The target was a bacterial DUF1874 domain-containing protein.

Target sequence: MKLGLLNTSICTACGTFKLEDLTIEEAKKIAKENKNNLLSAIGHDSTAEIMSEILEVPVEVNRIQFVQEAGQAALVFKILGRPKEGQILDKKAVEEIGYKFQLLGRLD

Starting nanobody (VHH), numbered sequentially along the chain: QLQLVESGGGLVQAGGSLRLSCTASGSTKLMGWFRQGPGKEREFVAVIDVSGGNTYYVDSVKGRFTISRDNAKNTLYLQMNSLKSEDTAVYYCAAWPRYYFINGYWGKGTRVTVSS

Modelled complex:
Amino acid sequence: MKLGLLNTSICTACGTFKLEDLTIEEAKKIAKENKNNLLSAIGHDSTAEIMSEILEVPVEVNRIQFVQEAGQAALVFKILGRPKEGQILDKKAVEEIGYKFQLLGRLD
Amino acid sequence: QLQLVESGGGLVQAGGSLRLSCTASGSTKLMGWFRQGPGKEREFVAVIDVSGGNTYYVDSVKGRFTISRDNAKNTLYLQMNSLKSEDTAVYYCAAWPRYYFINGYWGKGTRVTVSS
Repeated sequence: MKLGLLNTSICTACGTFKLEDLTIEEAKKIAKENKNNLLSAIGHDSTAEIMSEILEVPVEVNRIQFVQEAGQAALVFKILGRPKEGQILDKKAVEEIGYKFQLLGRLD
Repeated sequence: QLQLVESGGGLVQAGGSLRLSCTASGSTKLMGWFRQGPGKEREFVAVIDVSGGNTYYVDSVKGRFTISRDNAKNTLYLQMNSLKSEDTAVYYCAAWPRYYFINGYWGKGTRVTVSS
């Protein structure tokens, strides 16, 4: 079962979910250990590029509707604010705004 | 390196009961049972968290199977009652030491055969 990559923490079905904060180092380790088993649902090039730089693994752009299965985990990238209008969203901008990773597990 | 050893499988008549056990070599955040029937994909059966208070089951076993754990012994149990022929499978113990459903460890499985 593939590790999902998301840019929002969303429950895609009725069920029981567990959401946990990760450190950046934890997120990098999880991504690297699963680099050949990723399912991206990241729809924007800039977000995928930023995540690739931070996680140190390639993140594809993939405009799909992600539906999380029971027993599946997803790595969630969350930007903790909004960029200024006209600002180019890059790693430096995201670091200034603030971001975190979370692990979203679906139990049932 | 977490090690998992299952036991308790066997041959049982429909309507009968079995209790599976799985001993882990260390503590875990989440433990569960999965099964693989003949010609089928491995499917989720039940999971229990470290507190023992949060349990989840696949619908087909609700009311018949009970998952439990003894943290002092690092042991997971599955009480299987009112067994049906469709419960025939290899039952796998699974454990996740730190994160839900990421970097899990698996036992070798124990066979359960339910005869008519």

Every structure and binding outcome described here was predicted by computation rather than measured.

## Design 1: Serine at 101

The first mutation changed the nanobody's phenylalanine 101 to serine. The original ring rested against the target's Gly71, Arg106 and Leu107. The predicted effect was strongly negative, so the starting nanobody remained the current lead. No reliable binding pose emerged, probably because a small, polar serine could not cover the surface that the ring had buried.

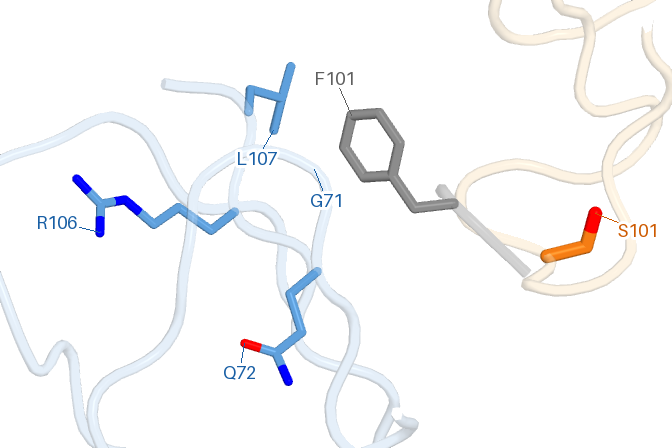
Phenylalanine 101 (gray) to serine (orange), overlaid on the earlier pose, with target residues Gly71, Gln72, Arg106 and Leu107 in blue. Dashes in these pictures mark polar contacts in a single prediction; the text goes by what most predictions agree on, which may be fewer bonds.

## Design 2: Histidine at 101

Mutating phenylalanine 101 to histidine replaced the same ring beside the target's Gly71, Arg106 and Leu107. This design underperformed the current lead by a wide margin in silico and was dropped. Its placement on the target was uncertain. Histidine is aromatic but smaller and more polar, which suggested that a flat ring alone was not enough.

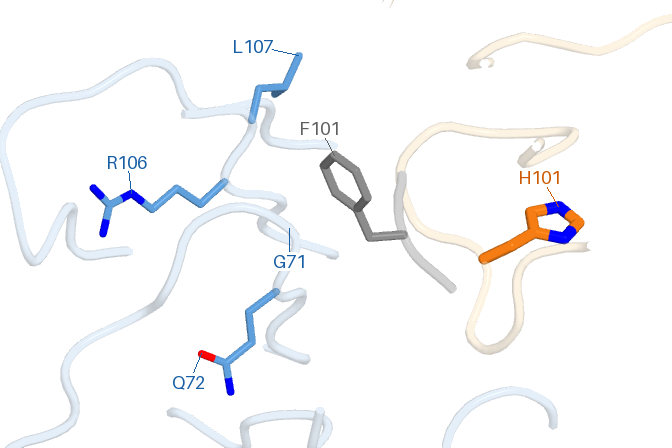
Phenylalanine 101 to histidine, overlaid on the earlier pose beside target residues Gly71, Gln72, Arg106 and Leu107.

## Design 3: Tryptophan at 99

Next came tyrosine 99 to tryptophan. The tyrosine lay against the target's Leu22, Glu26, Ile30 and Leu103, and hydrogen-bonded to Glu26. The mutation was predicted to be roughly neutral and was not adopted. Tryptophan touched the same residues without the hydrogen bond, so aromatic packing may have mattered more than that bond, or the larger ring made up for its loss.

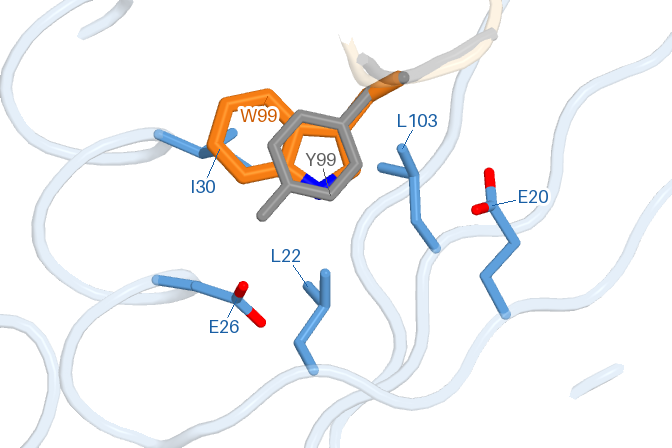
Tyrosine 99 to tryptophan, with target residues Leu22, Glu26, Ile30 and Leu103.

## Design 4: Arginine at 99, isoleucine at 101

This design combined tyrosine 99 to arginine with phenylalanine 101 to isoleucine. On the target, the first ring had covered Leu22, Glu26, Ile30 and Leu103, and the second Gly71, Arg106 and Leu107. The pair was expected to reduce affinity sharply and was discarded. The complex could not be modelled with confidence. Losing both rings plausibly removed too much nonpolar packing, though neither mutation could be blamed alone.

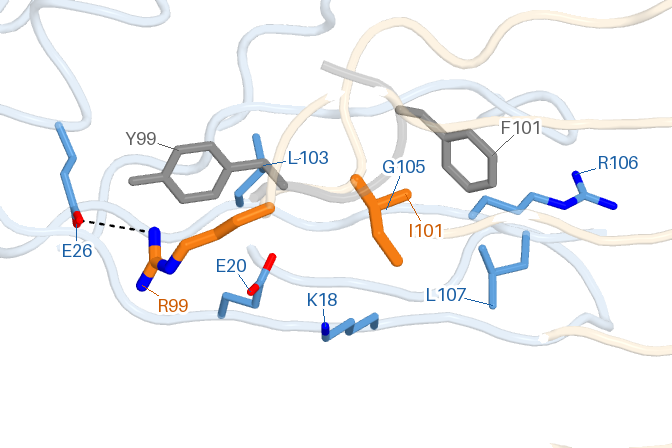
Tyrosine 99 to arginine and phenylalanine 101 to isoleucine, with target residues including Glu26, Leu103, Arg106 and Leu107.

## Design 5: Tyrosine at 29, glutamine at 47

Lysine 29 to tyrosine was paired with valine 47 to glutamine. The lysine formed a salt bridge with the target's Glu20, while the valine only grazed its Leu107. Together they were predicted to be highly deleterious, and the current lead stood. There was no dependable pose to inspect. Removing the positive charge opposite Glu20 was one likely cost, but the glutamine may also have contributed.

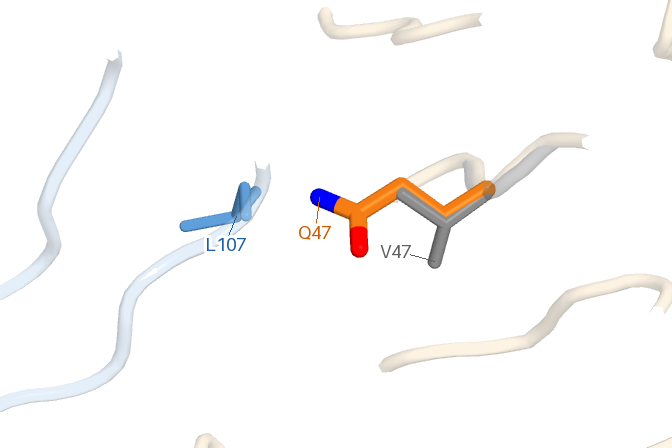
Valine 47 to glutamine, overlaid on the earlier pose near the target's Leu107.

## Design 6: Leucine at 101

Changing phenylalanine 101 to leucine put a branched hydrocarbon in place of the ring that met the target's Gly71, Arg106 and Leu107. The mutation was expected to hurt binding and was not kept. Its pose was uncertain, but the penalty was milder than with serine or histidine. Nonpolar character seemed to supply part of what this site needed, with phenylalanine's size and shape perhaps supplying the rest.

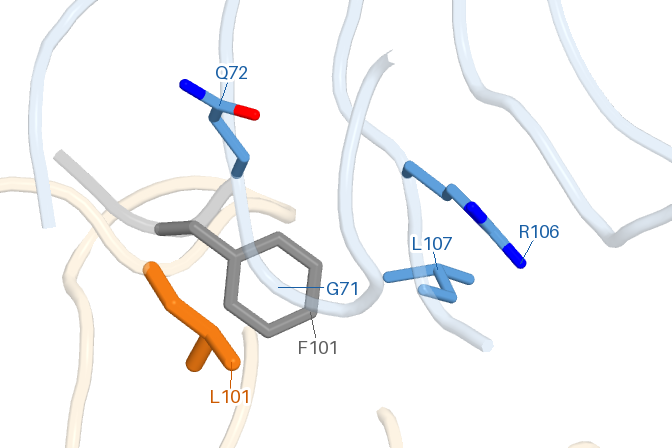
Phenylalanine 101 to leucine, with target residues Gly71, Gln72, Arg106 and Leu107.

## Design 7: Tryptophan at 100, glutamate at 103

Here the mutations were tyrosine 100 to tryptophan and asparagine 103 to glutamate. The tyrosine contacted the target's Lys18, Glu20 and Leu107, and the asparagine hydrogen-bonded to its Glu33. The design underperformed in silico and was set aside. With no trustworthy pose, the reasons were tentative: tryptophan may have been too bulky, or the new glutamate may have been repelled by Glu33.

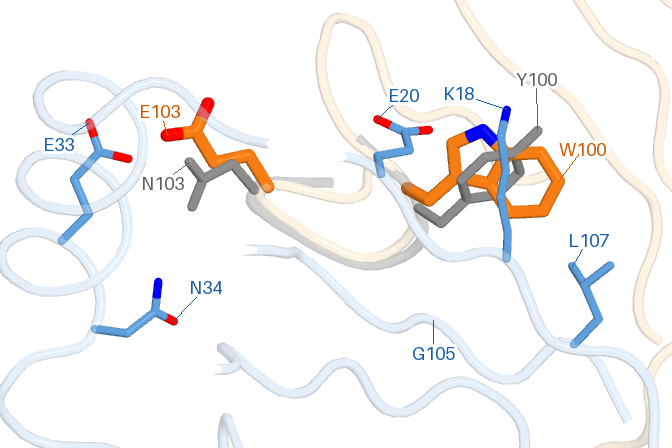
Tyrosine 100 to tryptophan and asparagine 103 to glutamate, with target residues including Lys18, Glu20, Glu33 and Leu107.

## Design 8: Leucine at 101, histidine at 103

Phenylalanine 101 to leucine returned alongside asparagine 103 to histidine. These replaced the ring against the target's Gly71, Arg106 and Leu107 and the hydrogen-bond partner of its Glu33. The predicted effect was negative, leaving the current lead in place. The binding geometry was unresolved, but the result resembled that of leucine alone, so histidine apparently offered no rescue.

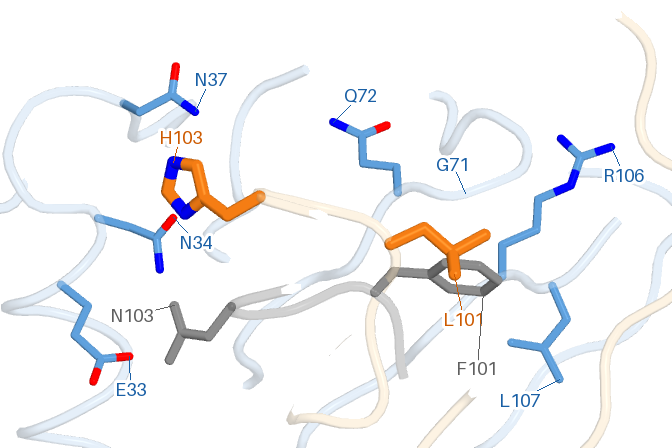
Phenylalanine 101 to leucine and asparagine 103 to histidine, with target residues including Glu33, Asn34, Gly71, Arg106 and Leu107.

## Design 9: Glutamine at 100

A single mutation, tyrosine 100 to glutamine, exchanged the ring lying against the target's Lys18, Glu20 and Leu107 for a flexible amide. It was expected to reduce affinity greatly and was rejected. No convincing pose was found. Lysine and glutamate carry hydrocarbon stems beneath their charged tips, so this patch may have rewarded nonpolar contact that glutamine supplied poorly.

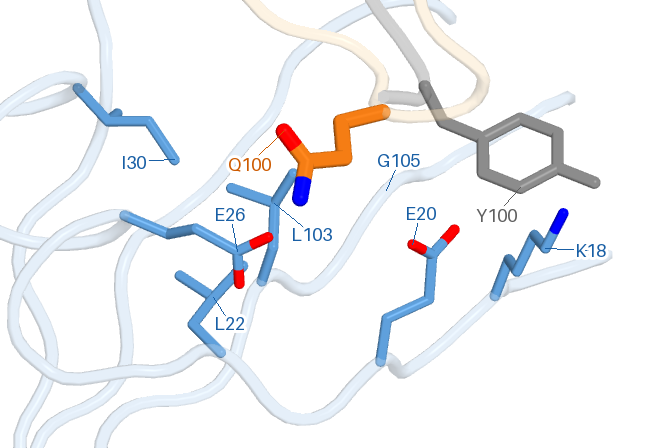
Tyrosine 100 to glutamine, with target residues including Lys18, Glu20, Leu103 and Gly105.

## Design 10: Serine at 28

Threonine 28 to serine removed a methyl group from a residue with no consistent target contact. This design outperformed the starting nanobody in silico and became the current lead. Serine made no lasting contact either, but the nanobody's Phe44 now reached the target's Ala70, and its Phe101 reached the target's Gln72. A subtle adjustment in fit was possible, although nothing at position 28 directly explained the gain.

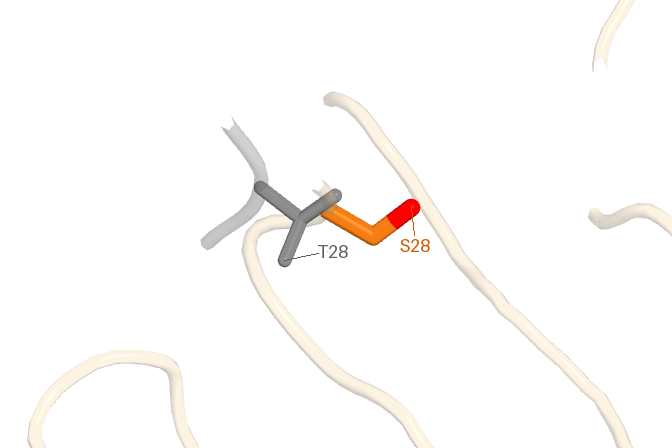
Threonine 28 to serine, with no target residue near enough to show.

## Design 11: Lysine at 99, tyrosine at 101

Tyrosine 99 to lysine came with phenylalanine 101 to tyrosine. In the current lead, Tyr99 touched the target's Leu22, Ile30 and Leu103, while Phe101 met its Gly71, Gln72, Gly105, Arg106 and Leu107. The combination was predicted to be strongly deleterious and went no further. It yielded no reliable pose. A charge on the first patch or an extra hydroxyl on the second could each have been costly to bury.

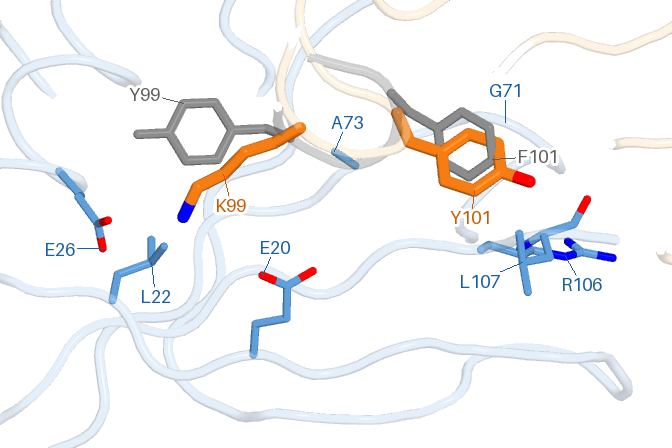
Tyrosine 99 to lysine and phenylalanine 101 to tyrosine, with target residues including Leu22, Glu26, Gly71, Arg106 and Leu107.

## Design 12: Proline at 100, glycine at 103

This design changed tyrosine 100 to proline and asparagine 103 to glycine. The tyrosine lay on the target's Lys18, Glu20 and Leu107, and the asparagine hydrogen-bonded to its Glu33 and Asn34. The pair was expected to enhance affinity, and both joined Ser28 in the current lead.

Pro100 settled against the target's Leu103, while the nanobody's Gly103 had no stable partner. The contacts alone did not explain the improvement. Proline restricts a backbone and glycine frees it, so together they may have favored a better-fitting loop shape.

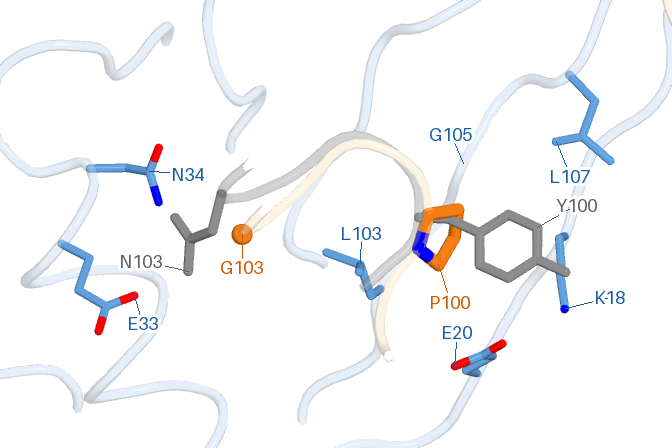
Tyrosine 100 to proline and asparagine 103 to glycine, with target residues including Lys18, Glu20, Glu33, Asn34 and Leu103.

## Design 13: Asparagine at 47, leucine at 100

Valine 47 to asparagine was combined with proline 100 to leucine. The valine just brushed the target's Leu107, and the proline contacted its Leu103. The predicted effect was positive, making this design the current lead.

Asn47 hydrogen-bonded to the backbone of the target's Leu107, and Leu100 nestled against its Lys18, Glu20 and Gly105. The nanobody's Phe44 also gained contact with the target's Asp108. The new hydrogen bond, leucine's nonpolar reach, or both could have been responsible.

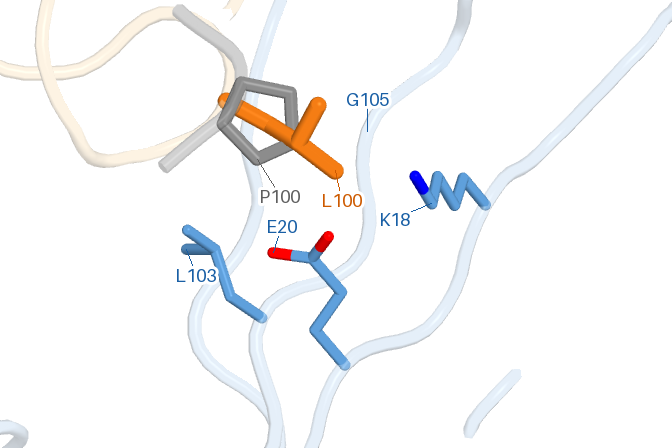
Proline 100 to leucine, with target residues Lys18, Glu20, Leu103 and Gly105.

## Design 14: Valine at 47, aspartate at 54

The next mutations were asparagine 47 to valine and asparagine 54 to aspartate. Asn47 bonded to the target's backbone at Leu107, whereas Asn54 had no regular contact. The pair was expected to hurt binding badly and was not retained.

Val47 lost hold of the target, and Phe44 no longer touched the target's Asp108. Meanwhile, the nanobody's Asp54 and Asp49 both formed salt bridges with the target's Lys18. Salt bridges on a protein surface often add little because water competes for the charges, and these apparently could not replace the lost contacts. A penalty from Asp54 itself also remained possible.

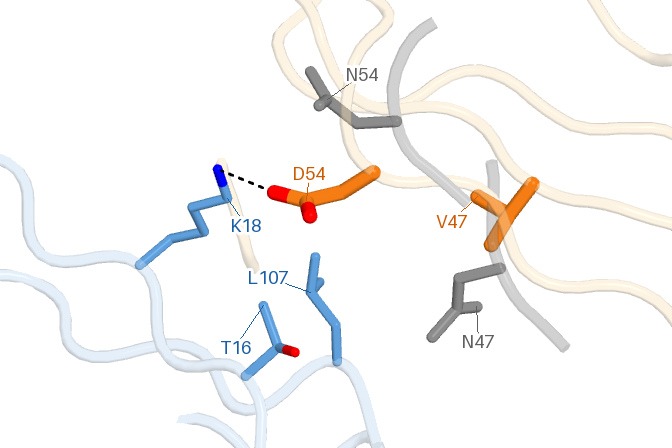
Asparagine 47 to valine and asparagine 54 to aspartate, with target residues Thr16, Lys18 and Leu107.

## Design 15: Isoleucine at 98, methionine at 102

Arginine 98 to isoleucine accompanied isoleucine 102 to methionine. Arg98 formed a salt bridge with the target's Glu26, and Ile102 sat among its Leu3, Ile30, Ala73 and Leu103. The design severely underperformed the current lead in silico and was dropped.

The nanobody shifted, neither new residue held a contact, and the salt bridge from its Lys29 to the target's Glu20 disappeared. Losing the charge pair, the branched side chain's fit, or both probably unseated the loop.

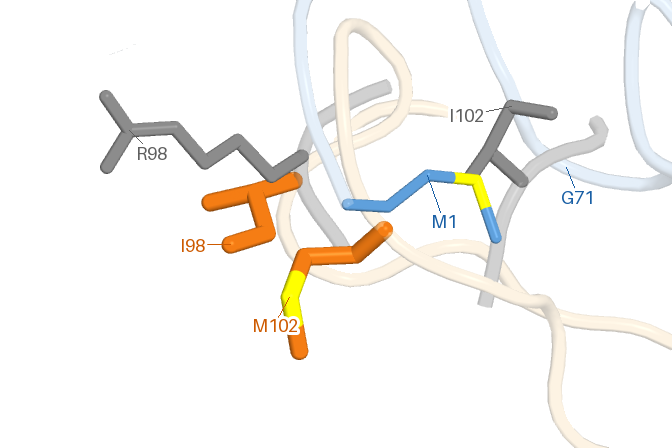
Arginine 98 to isoleucine and isoleucine 102 to methionine, with the earlier nanobody overlaid on the new pose near target residues Met1 and Gly71.

## Design 16: Serines at 52 and 54

Glycine 52 to serine and asparagine 54 to serine altered positions with no persistent target contact. Predicted binding was essentially unchanged, so the current lead was kept. Neither serine engaged the target. Elsewhere, the nanobody's Phe34 met the target's Gly71 and its Asp49 formed a salt bridge with the target's Lys18, but these additions brought no evident benefit.

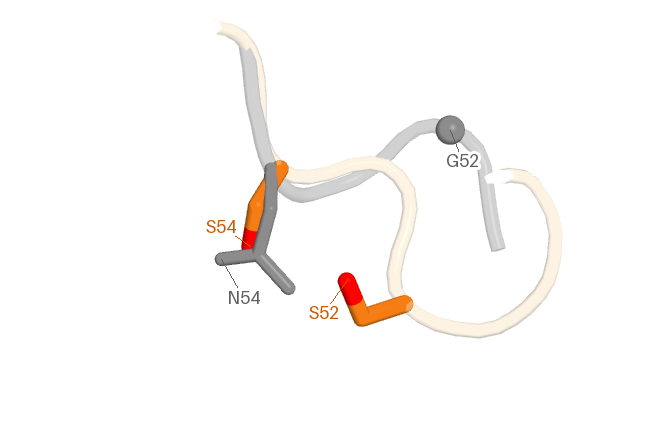
Glycine 52 to serine and asparagine 54 to serine, with the earlier nanobody overlaid on the new pose and no target residue near enough to show.

## Design 17: Proline at 101

Phenylalanine 101 to proline replaced the side chain touching the target's Gly71, Gln72, Gly105, Arg106 and Leu107. The mutation was predicted to be highly deleterious and was discarded. The nanobody could not be placed reliably. Proline removed the broad aromatic surface and may also have distorted the loop.

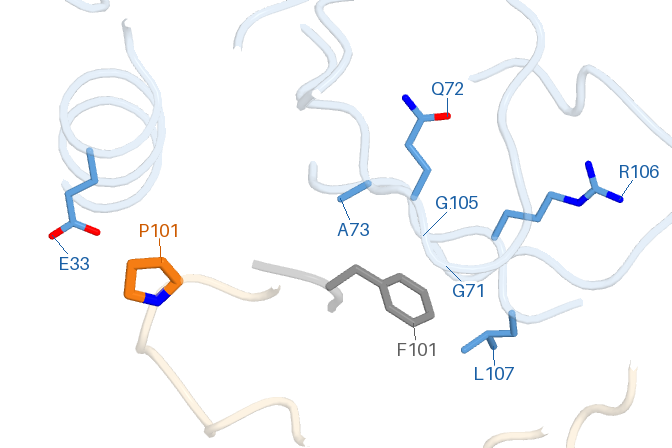
Phenylalanine 101 to proline, overlaid on the earlier pose with target residues including Gly71, Gln72, Gly105, Arg106 and Leu107.

## What the predictions favored

Design 13 was the best overall and far outperformed the starting nanobody in silico, with a confidently predicted interface. It carried threonine 28 to serine, valine 47 to asparagine, tyrosine 100 to leucine and asparagine 103 to glycine.

Final sequence: QLQLVESGGGLVQAGGSLRLSCTASGSSKLMGWFRQGPGKEREFVANIDVSGGNTYYVDSVKGRFTISRDNAKNTLYLQMNSLKSEDTAVYYCAAWPRYLFIGGYWGKGTRVTVSS

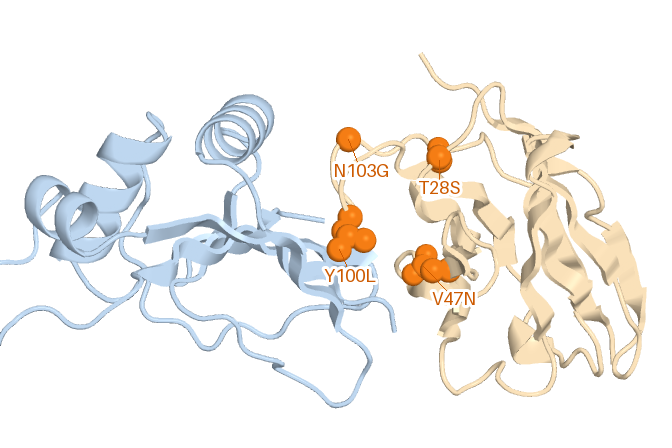
The final complex, with the target in pale blue, the nanobody in pale orange and side chains that differ from the start as orange spheres.

The predictions favored a largely nonpolar core at nanobody positions 99 to 102. Position 99 suited a large aromatic, tyrosine or tryptophan, over the target's Leu22, Ile30 and Leu103. Position 100 did best with leucine or proline, although each arrived with another mutation. Position 101 preferred phenylalanine, lying against the target's Gly71, Gln72 and Gly105 to Leu107, and every design that replaced it underperformed. Ile102 covered the target's hydrophobic patch around Leu3 and Ala73.

Around that core, the favored design paired Lys29 and Arg98 with the target's Glu20 and Glu26, respectively, and used Asn47 to hydrogen-bond to the target's Leu107 backbone. The nanobody's Leu30, Phe44 and Tyr56 added packing around the target's Leu107 and Asp108. Small residues at nanobody positions 28 and 103 were compatible with better predicted binding despite making no consistent contact.

The predictions argued against shrinking Phe101, placing strongly polar or charged side chains in the core, or giving up the flanking salt bridges and backbone hydrogen bond, though the evidence on charges and flanking contacts came from paired mutations. Extra salt bridges to the target's Lys18 came with no predicted gain.